User: What chemical problem does this site on the DUF2344 domain-containing protein from a Chloroflexota bacterium pose?

Expert: Its strands, loops and helices mix exposed aromatic and aliphatic groups with charges of both signs. A binder must cover the oily patches while leaving the charges partnered or in water.

User: The target sequence is MFGVPRSGRYDLQAMTARPVDQPRQRWQLLYSRTDPALRMRQAEILTEFERVFRDSSLPLSRTNALHPRPRLKLAAAPPVGVELRGEIVEAYFDELVPIDRIRAAGQLLSEGLAIVDAREVWHGFPSAASQLRAAEYDVEAFGNAELTSDALRGAVVRLLASPQLPGRRRRGESERRSDAGPRDLRPYIEDVEVVDVDEAAHHARLRMVLRLDPSGAGRPEDIVQALDLPLRVGRAVRTRLLFVDTPPIAR

The starting minibinder, with two helices, is MKTELEQLEEIAENLQIAKDALQDIGWEILKKEGWTKEAVKRANRLKAVFDILFDAQSEVFNMIEELK

The predicted pose of the binder on its target:
Amino acid sequence: MFGVPRSGRYDLQAMTARPVDQPRQRWQLLYSRTDPALRMRQAEILTEFERVFRDSSLPLSRTNALHPRPRLKLAAAPPVGVELRGEIVEAYFDELVPIDRIRAAGQLLSEGLAIVDAREVWHGFPSAASQLRAAEYDVEAFGNAELTSDALRGAVVRLLASPQLPGRRRRGESERRSDAGPRDLRPYIEDVEVVDVDEAAHHARLRMVLRLDPSGAGRPEDIVQALDLPLRVGRAVRTRLLFVDTPPIAR
Amino acid sequence: MKTELEQLEEIAENLQIAKDALQDIGWEILKKEGWTKEAVKRANRLKAVFDILFDAQSEVFNMIEELK
């Protein structure tokens, strides 16, 4: 079974409009989202990229359909309010595009959005979104005078050793119907590491690798809560996306 | 008579043609043989060459920009 959705009535690639939508180049752009753009949602981010490519006269490819859409896709949906440092957007161009023109287009992005890196990648291979596996986070947590390095490291060891971690309900005032997070957090945790503890400042930094794929996403706040210490998340940064090891998809 | 700029632009296009051909070979391997370890290894070698050509092409674009 192939990574793209399949149903009857087609050969391997005939269901896509790829033969008539054969863009010359596929690019992966590494982008960041920082203040003041932290609340920009997926549609707004895509509109910004489309705008700067148009304003820079880049030949962004569009689907061959009644309502053509830009061939532009984020690898992962951006959570609102989270700083993003290593996100991927894929773009297809109908003509050869010099890298310097992509960099110049990036300079026109709204404050808080930036192209950090860009490379042409193979087209015709699975999308970055279909290969997404996990994300890495840098998390600041704040405790109280009882916070020690030993207590935090011990809690992390216990958490990682647990075969199951019951999820806690997450709700705002308006979400009392309790569309809670996952019942068991453990499958969402690939790794948690204590990077630093400043006991005098009651402050810790954690590194986490949490599942992020179509079936679900681990959230740093839920992990900190599961440590069962008087800690709260101050700031979480999604630092990079992690992909399955095959095929050779952009990093 | 072609200018230096026109010649460099042709070189960048020829590099793209080579990159396109490498992709086509890699795609055919994976379509024909599936995503086996062996097929992926061969495709990754072609990808390594593609990446080298991308870097070379990028330098050619730098040279083009310096002439403008």
């Amino acid at each position: 079974m192939f990574g793209v959705p399949r149903s009857g009535r087609y050969d391997l690639q005939a269901m896509t409009a790829r033969p008539v939508d054969q863009p010359r180049q596929r690019w992966q752009l590494l982008y960041s989202r920082t203040d003041p753009a932290l609340r920009m949602r997926q549609a707004e981010i895509l509109t910004e990229f489309e705008r700067v490519f148009r304003d820079s006269s880049l030949p962004l490819s569009r689907t061959n359909a009644l309502h053509p859409r830009p061939r532009l896709k984020l690898a992962a949906a951006p959570p609102v309010g989270v700083e993003l440092r290593g996100e991927i957007v894929e773009a297809y161009f109908d003509e050869l595009v010099p890298i310097d023109r992509i960099r110049a287009a990036g300079q026109l992005l709204s404050e808080g959005l930036a192209i950090v890196d860009a490379r042409e990648v193979w087209h015709g291979f699975p999308s970055a979104a279909s290969q997404l596996r996990a994300a890495e986070y840098d998390v600041e947590a704040f405790g109280n005078a009882e916070l020690t390095s030993d207590a935090l490291r011990g809690a992390v060891v216990r958490l990682l050793a647990s075969p199951q971690l019951p999820g806690r309900r997450r709700r705002g005032e308006s979400e009392r119907r309790s569309d809670a997070g996952p019942r068991d957090l453990r499958p969402y945790i690939e790794d948690v590491e204590v990077v630093d503890v400043d006991e005098a400042a009651h402050h810790a930094r954690l590194r986490m690798v949490l599942r992020l794929d179509p079936s679900g996403a681990g959230r740093p706040e839920d992990i900190v809560q599961a440590l069962d210490l008087p800690l709260r998340v101050g700031r979480a940064v999604r630092t990079r996306l992690l992909f399955v090891d095959t095929p050779p998809i952009a990093r | 008579m072609k200018t230096e700029l026109e010649q460099l632009e042709e070189i960048a296009e020829n590099l793209q043609i080579a990159k396109d051909a490498l992709q086509d070979i890699g795609w055919e391997i994976l379509k024909k043989e599936g995503w086996t370890k062996e097929a992926v290894k061969r495709a990754n070698r072609l990808k390594a060459v593609f990446d080298i050509l991308f870097d070379a092409q990028s330098e050619v674009f730098n040279m083009i920009e310096e002439l403008k």

What are the answers based on?

Expert: All structures and binding changes are computed, reflecting how a model rates each variant's interface, and none is measured.

User: What happens when binder Phe54, in the second helix, goes to Leu?

Expert: Predicted binding is greatly reduced. Phe54 rests against target Trp27, Arg119 and Glu120, whereas the Leu variant finds no reliable placement. A smaller, branched side chain probably cannot replace the flat ring.

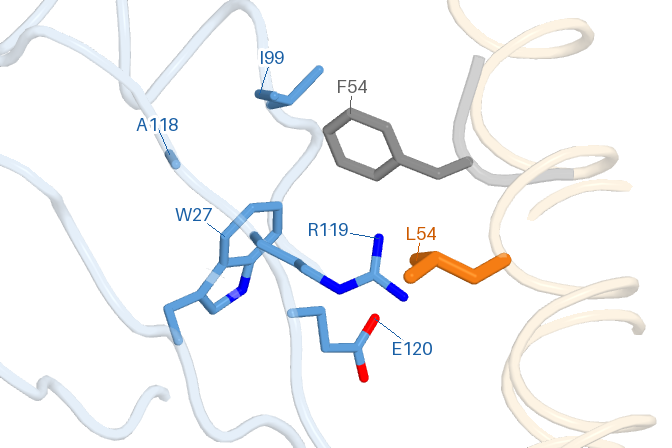
Phe54 to Leu near target Trp27, Arg119 and Glu120, with the old side chain gray, the new orange and target residues blue. The close-ups each come from a single predicted structure, whose polar contacts are dashed; the text goes by what most predictions agree on, which may be fewer bonds.

User: And Leu22 to Pro, in the binder's first helix?

Expert: This is predicted to be strongly deleterious. Leu22 only grazes target Trp122, yet with Pro the model cannot place the binder confidently. Proline lacks a backbone amide hydrogen and may distort this helix.

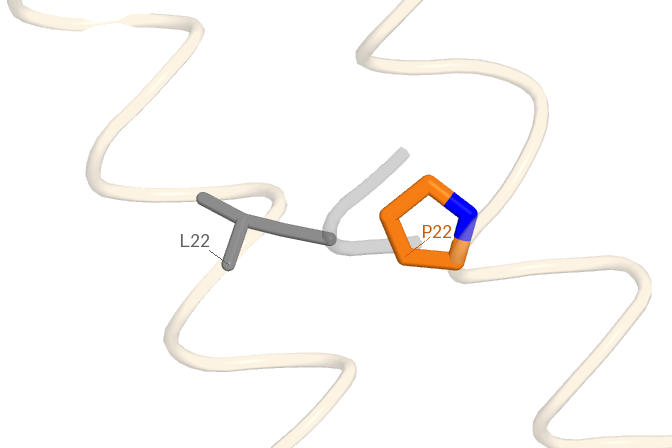
Leu22 to Pro, with no target residue near enough to draw.

User: What about binder Trp35 to Tyr, in the loop, with Ala43 to Phe in the second helix?

Expert: Predicted affinity rises, and this design becomes the template. Ala43 hardly reaches target Trp122, but Phe43 lies against both Trp122 and Phe125. Tyr35 keeps target Pro247 while letting go of Phe125. The added aromatic packing plausibly helps, though the mutations arrive together.

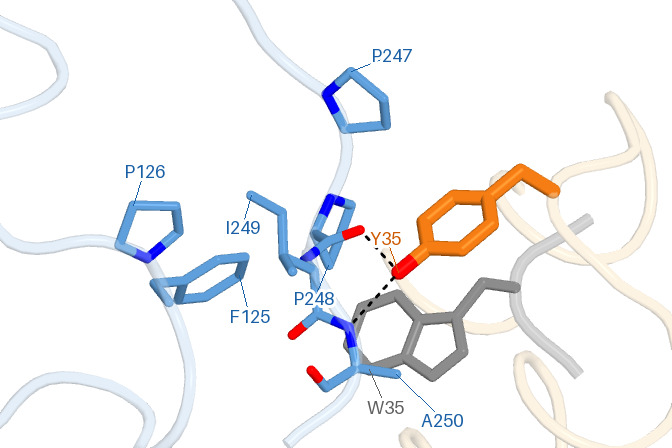
Trp35 to Tyr near target Phe125, Pro247 and Pro248.

User: Suppose binder Phe43 and Phe50 both become Tyr.

Expert: Predicted affinity falls steeply, and no dependable pose emerges. In the template, Phe50 covers target Glu120, Val121 and Trp122, next to Phe43's patch. Either new hydroxyl might be buried without a partner.

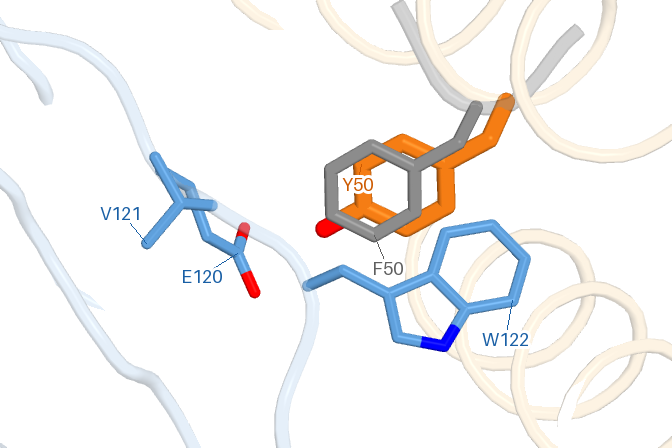
Phe50 to Tyr, overlaid on the earlier pose, near target Glu120, Val121 and Trp122.

User: How about binder Gln23 to Ala with Phe54 to Trp?

Expert: The pair is predicted to be neutral, so the template stays. Ala23 still touches target Trp122 but loses Gln's hydrogen bond to the target His123 backbone. Trp54 retains Phe's contacts and adds target Ile99. A gain could be offsetting a loss, or both may matter little.

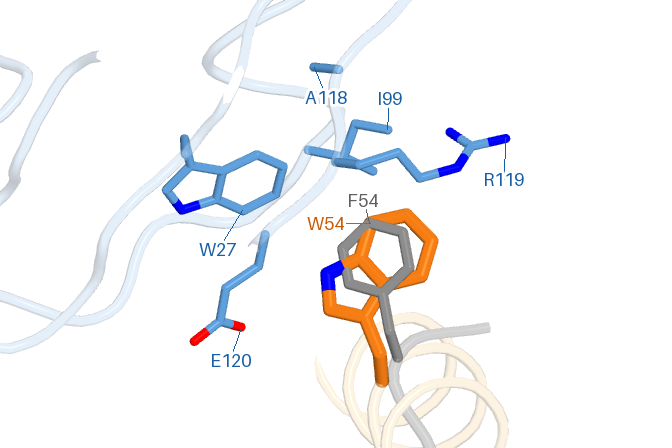
Phe54 to Trp near target Trp27, Ile99, Arg119 and Glu120.

User: And returning binder Tyr35 to Trp, with Glu65 to Asp near the second helix's end?

Expert: Predicted binding is improved, making this the template. The contacts do not explain why: Trp35 gives up Tyr's contact with target Pro247, and Asp65 sits near the like charge of target Asp100, which Glu only brushed.

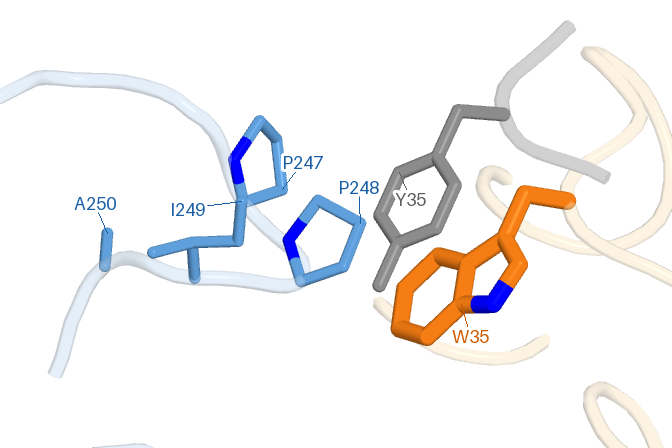
Tyr35 to Trp near target Pro247 and Pro248.

User: What does binder Lys32 to Glu do alongside Phe54 to Trp?

Expert: Predicted binding is sharply reduced. Neither residue at 32 steadily touches the target, and Trp54 again adds target Ile99. Elsewhere, binder Trp27 loses target Trp122 and its hydrogen bond to the His123 backbone. Since Trp54 also appears in a neutral design, it cannot simply take the blame.

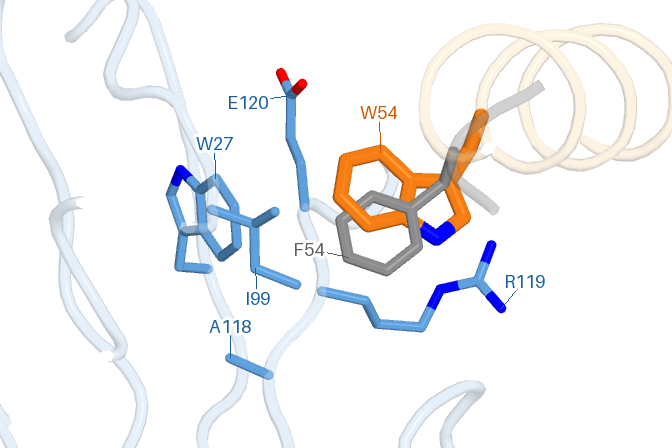
Phe54 to Trp beside target Trp27, Ile99 and Arg119.

User: What of binder Phe43 to Val with Asn62 to Asp?

Expert: Together they are predicted to be highly deleterious. Val43 scarcely reaches target Trp122 and abandons Phe125, while binder Trp27 loses both of those rings. Asp62 puts a negative charge near target Asp100, where Asn was uncharged. Lost packing and repulsion may both contribute.

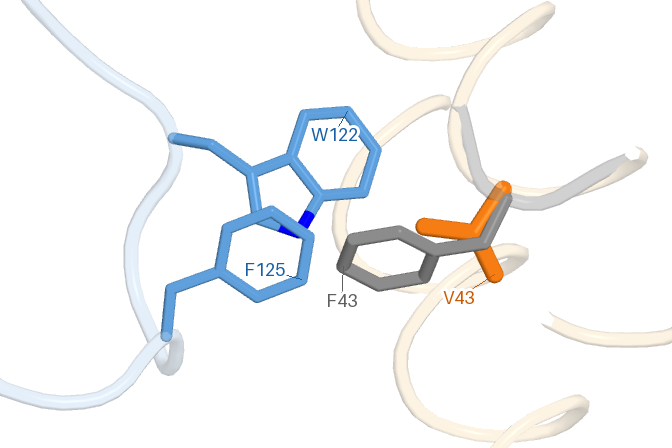
Phe43 to Val near target Trp122 and Phe125, with the old binder overlaid on the new pose.

User: And binder Phe50 to Tyr with Phe54 to Trp?

Expert: Predicted affinity falls a long way, with no trustworthy pose to replace either ring's packing along the target strand. Both designs containing Tyr50 end this way, which casts suspicion on its hydroxyl, although neither isolates it.

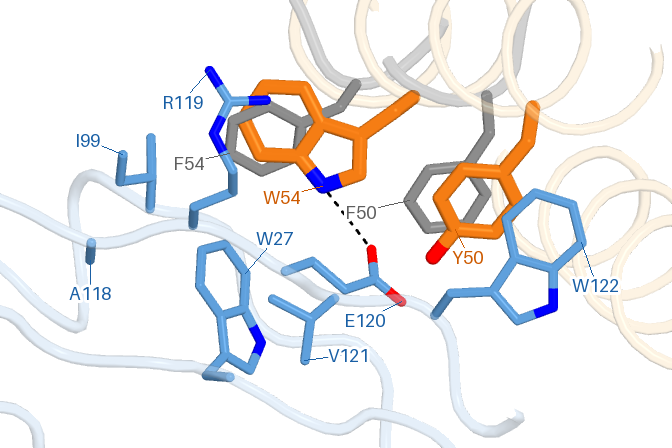
Phe50 to Tyr and Phe54 to Trp near target Trp27, Glu120, Val121 and Trp122.

User: How does binder Gln23 to Ser fare with Asn44 to Glu?

Expert: Predicted binding is much reduced. Ser23 keeps the hydrogen bond to target His123's backbone and adds one to Trp122, but loses Gln's other His123 contacts. Glu44 skims target Thr246 and Pro247, where Asn had no steady contact. The binder shifts and its Asp20 loses the salt bridge to target Arg24, perhaps outweighing the new bond.

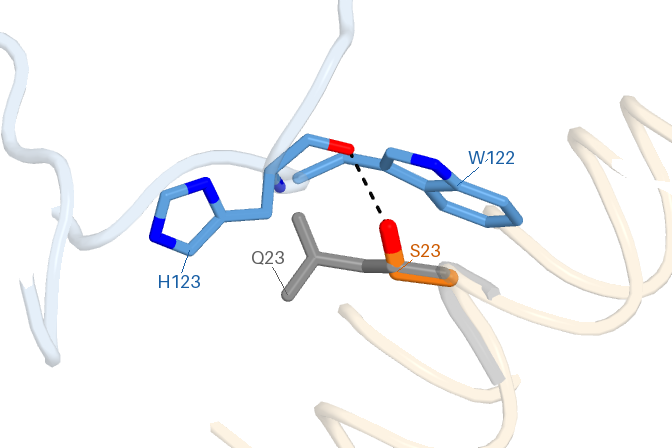
Gln23 to Ser near target Trp122 and His123, with the old binder overlaid on the new pose.

User: What about binder Lys47 to Phe alone?

Expert: A strongly deleterious effect is predicted. Phe47 keeps Lys's contacts with target Trp122 and Phe125 and adds Pro248, while binder Gln16 stops packing against target Gln25. That hardly explains so large a drop. Lysine may suit this spot because its flexible chain packs while its charged tip stays in water.

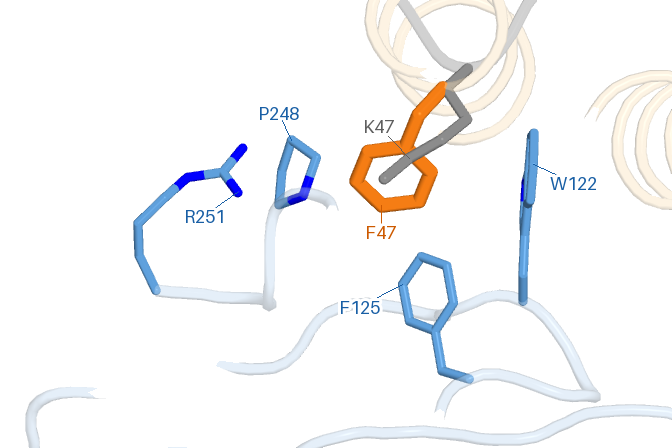
Lys47 to Phe near target Trp122, Phe125 and Pro248.

User: And binder Glu13 to Trp with Phe54 to Gln?

Expert: Predicted affinity falls heavily. Trp13 trades the salt bridge with target Arg24 for contact with Arg6, and Gln54 keeps only target Arg119. The pose moves, and binder Gln16 loses its hydrogen bond to target Gln25. Removing either the charge pair or the ring could be responsible.

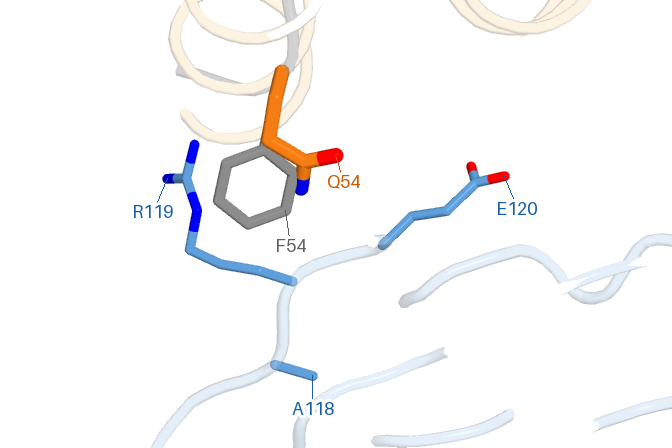
Phe54 to Gln near target Arg119 and Glu120, with the old binder overlaid on the new pose.

User: What follows from binder Lys19 to Ala with Phe54 to Tyr?

Expert: Predicted binding is severely reduced, and the binder's placement becomes uncertain. Ala cannot form Lys19's salt bridge with target Glu120, and Tyr adds a polar group where Phe54 packed. Their effects cannot be separated.

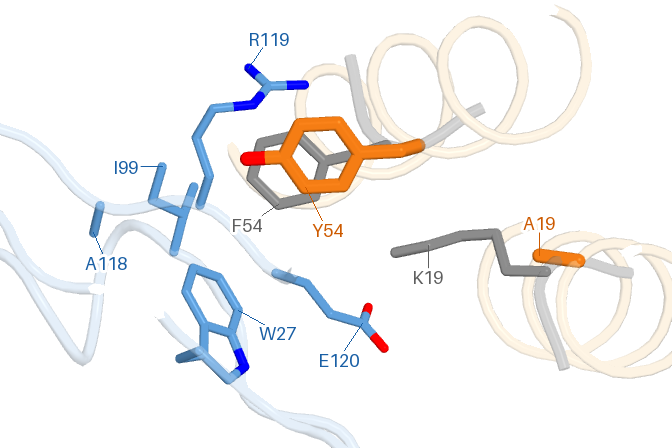
Phe54 to Tyr, from the variant with Lys19 to Ala, overlaid on the earlier pose near target Trp27, Arg119 and Glu120.

User: And binder Phe43 to Trp by itself?

Expert: The mutation is predicted to be very deleterious. Trp43 still meets target Trp122 and Phe125, but the binder shifts, and its Trp27 loses both rings and the hydrogen bond to target His123. The larger side chain seems to crowd out a neighbour.

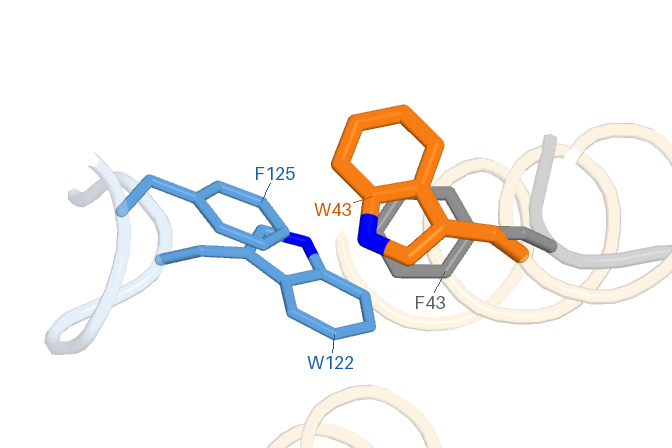
Phe43 to Trp near target Trp122 and Phe125.

User: How about binder Ile25 to Val with Leu46 to His?

Expert: Predicted affinity falls drastically. Position 25 has no steady target contact either way, and His46 leans on target Trp122, which Leu only grazed. Contacts actually increase, so they offer no explanation; smaller or more polar residues might weaken packing between the binder's helices.

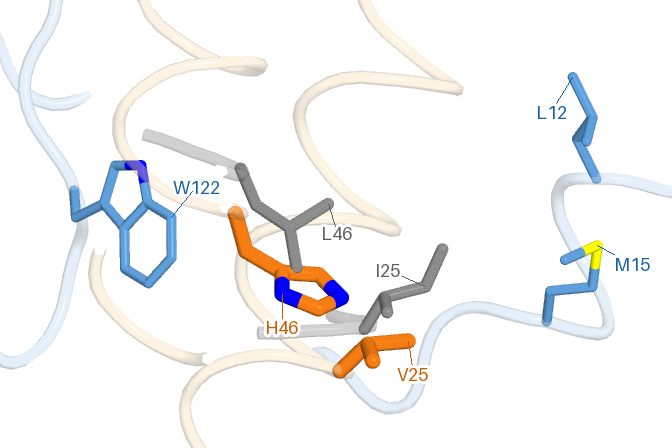
Ile25 to Val and Leu46 to His near target Leu12, Met15 and Trp122.

User: And binder Asp51 to Pro, in the second helix?

Expert: Predicted binding is improved, and this becomes the template. Asp and Pro both make only glancing contact with target Arg119, but the pose shifts. Proline may bend the helix into a closer fit, though the local contacts do not establish that.

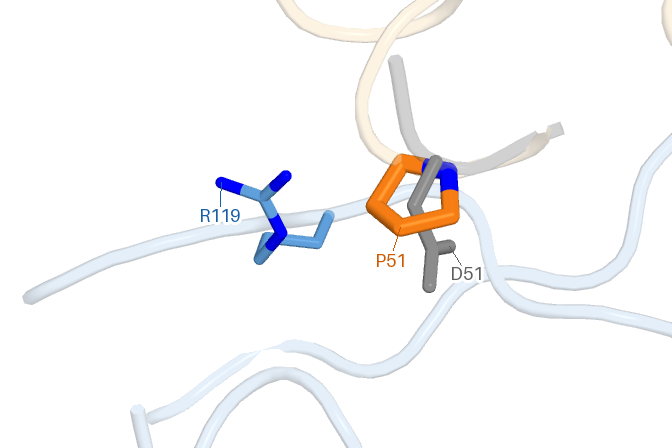
Asp51 to Pro near target Arg119, with the old binder overlaid on the new pose.

User: Which design is best overall?

Expert: That one, carrying Ala43 to Phe, Asp51 to Pro and Glu65 to Asp. Its predicted binding is greatly improved over the start, with a confidently modelled interface.

Its sequence is MKTELEQLEEIAENLQIAKDALQDIGWEILKKEGWTKEAVKRFNRLKAVFPILFDAQSEVFNMIDELK

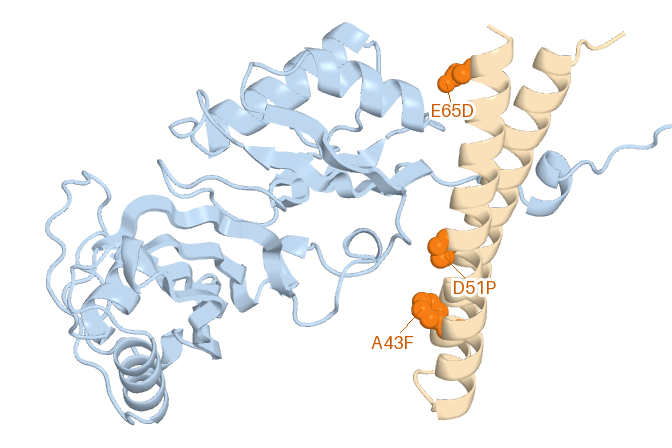
The final complex, with the target pale blue, the binder pale orange and side chains that differ from the start as orange spheres.

User: What does this target want from a binder?

Expert: The predictions favor aromatic rings of the right size along target Arg119 to Phe125. Binder Phe43 and Trp27 share target Trp122 and Phe125, with Lys47 alongside. Binder Phe50 covers target Glu120 to Trp122, and Phe54 reaches target Trp27. Farther along, binder Phe61 meets target Leu96 and Pro98.

Polar partners surround this core in the model, though their individual worth is untested. Binder Glu13 and Asp20 pair with target Arg24, binder Lys19 with target Glu120, and binder Asp55 with target Arg119. Binder Gln16 hydrogen-bonds to target Gln25 and Glu120, and binder Gln23 and Trp27 to the target His123 backbone.

In the binder, the predictions argue against Trp at 43, Phe at 47, Leu at 54 and, less certainly, Tyr at 50. They disfavor proline at 22 yet favor it at 51. Above all, they favor preserving the fit of neighbouring side chains over simply adding contacts.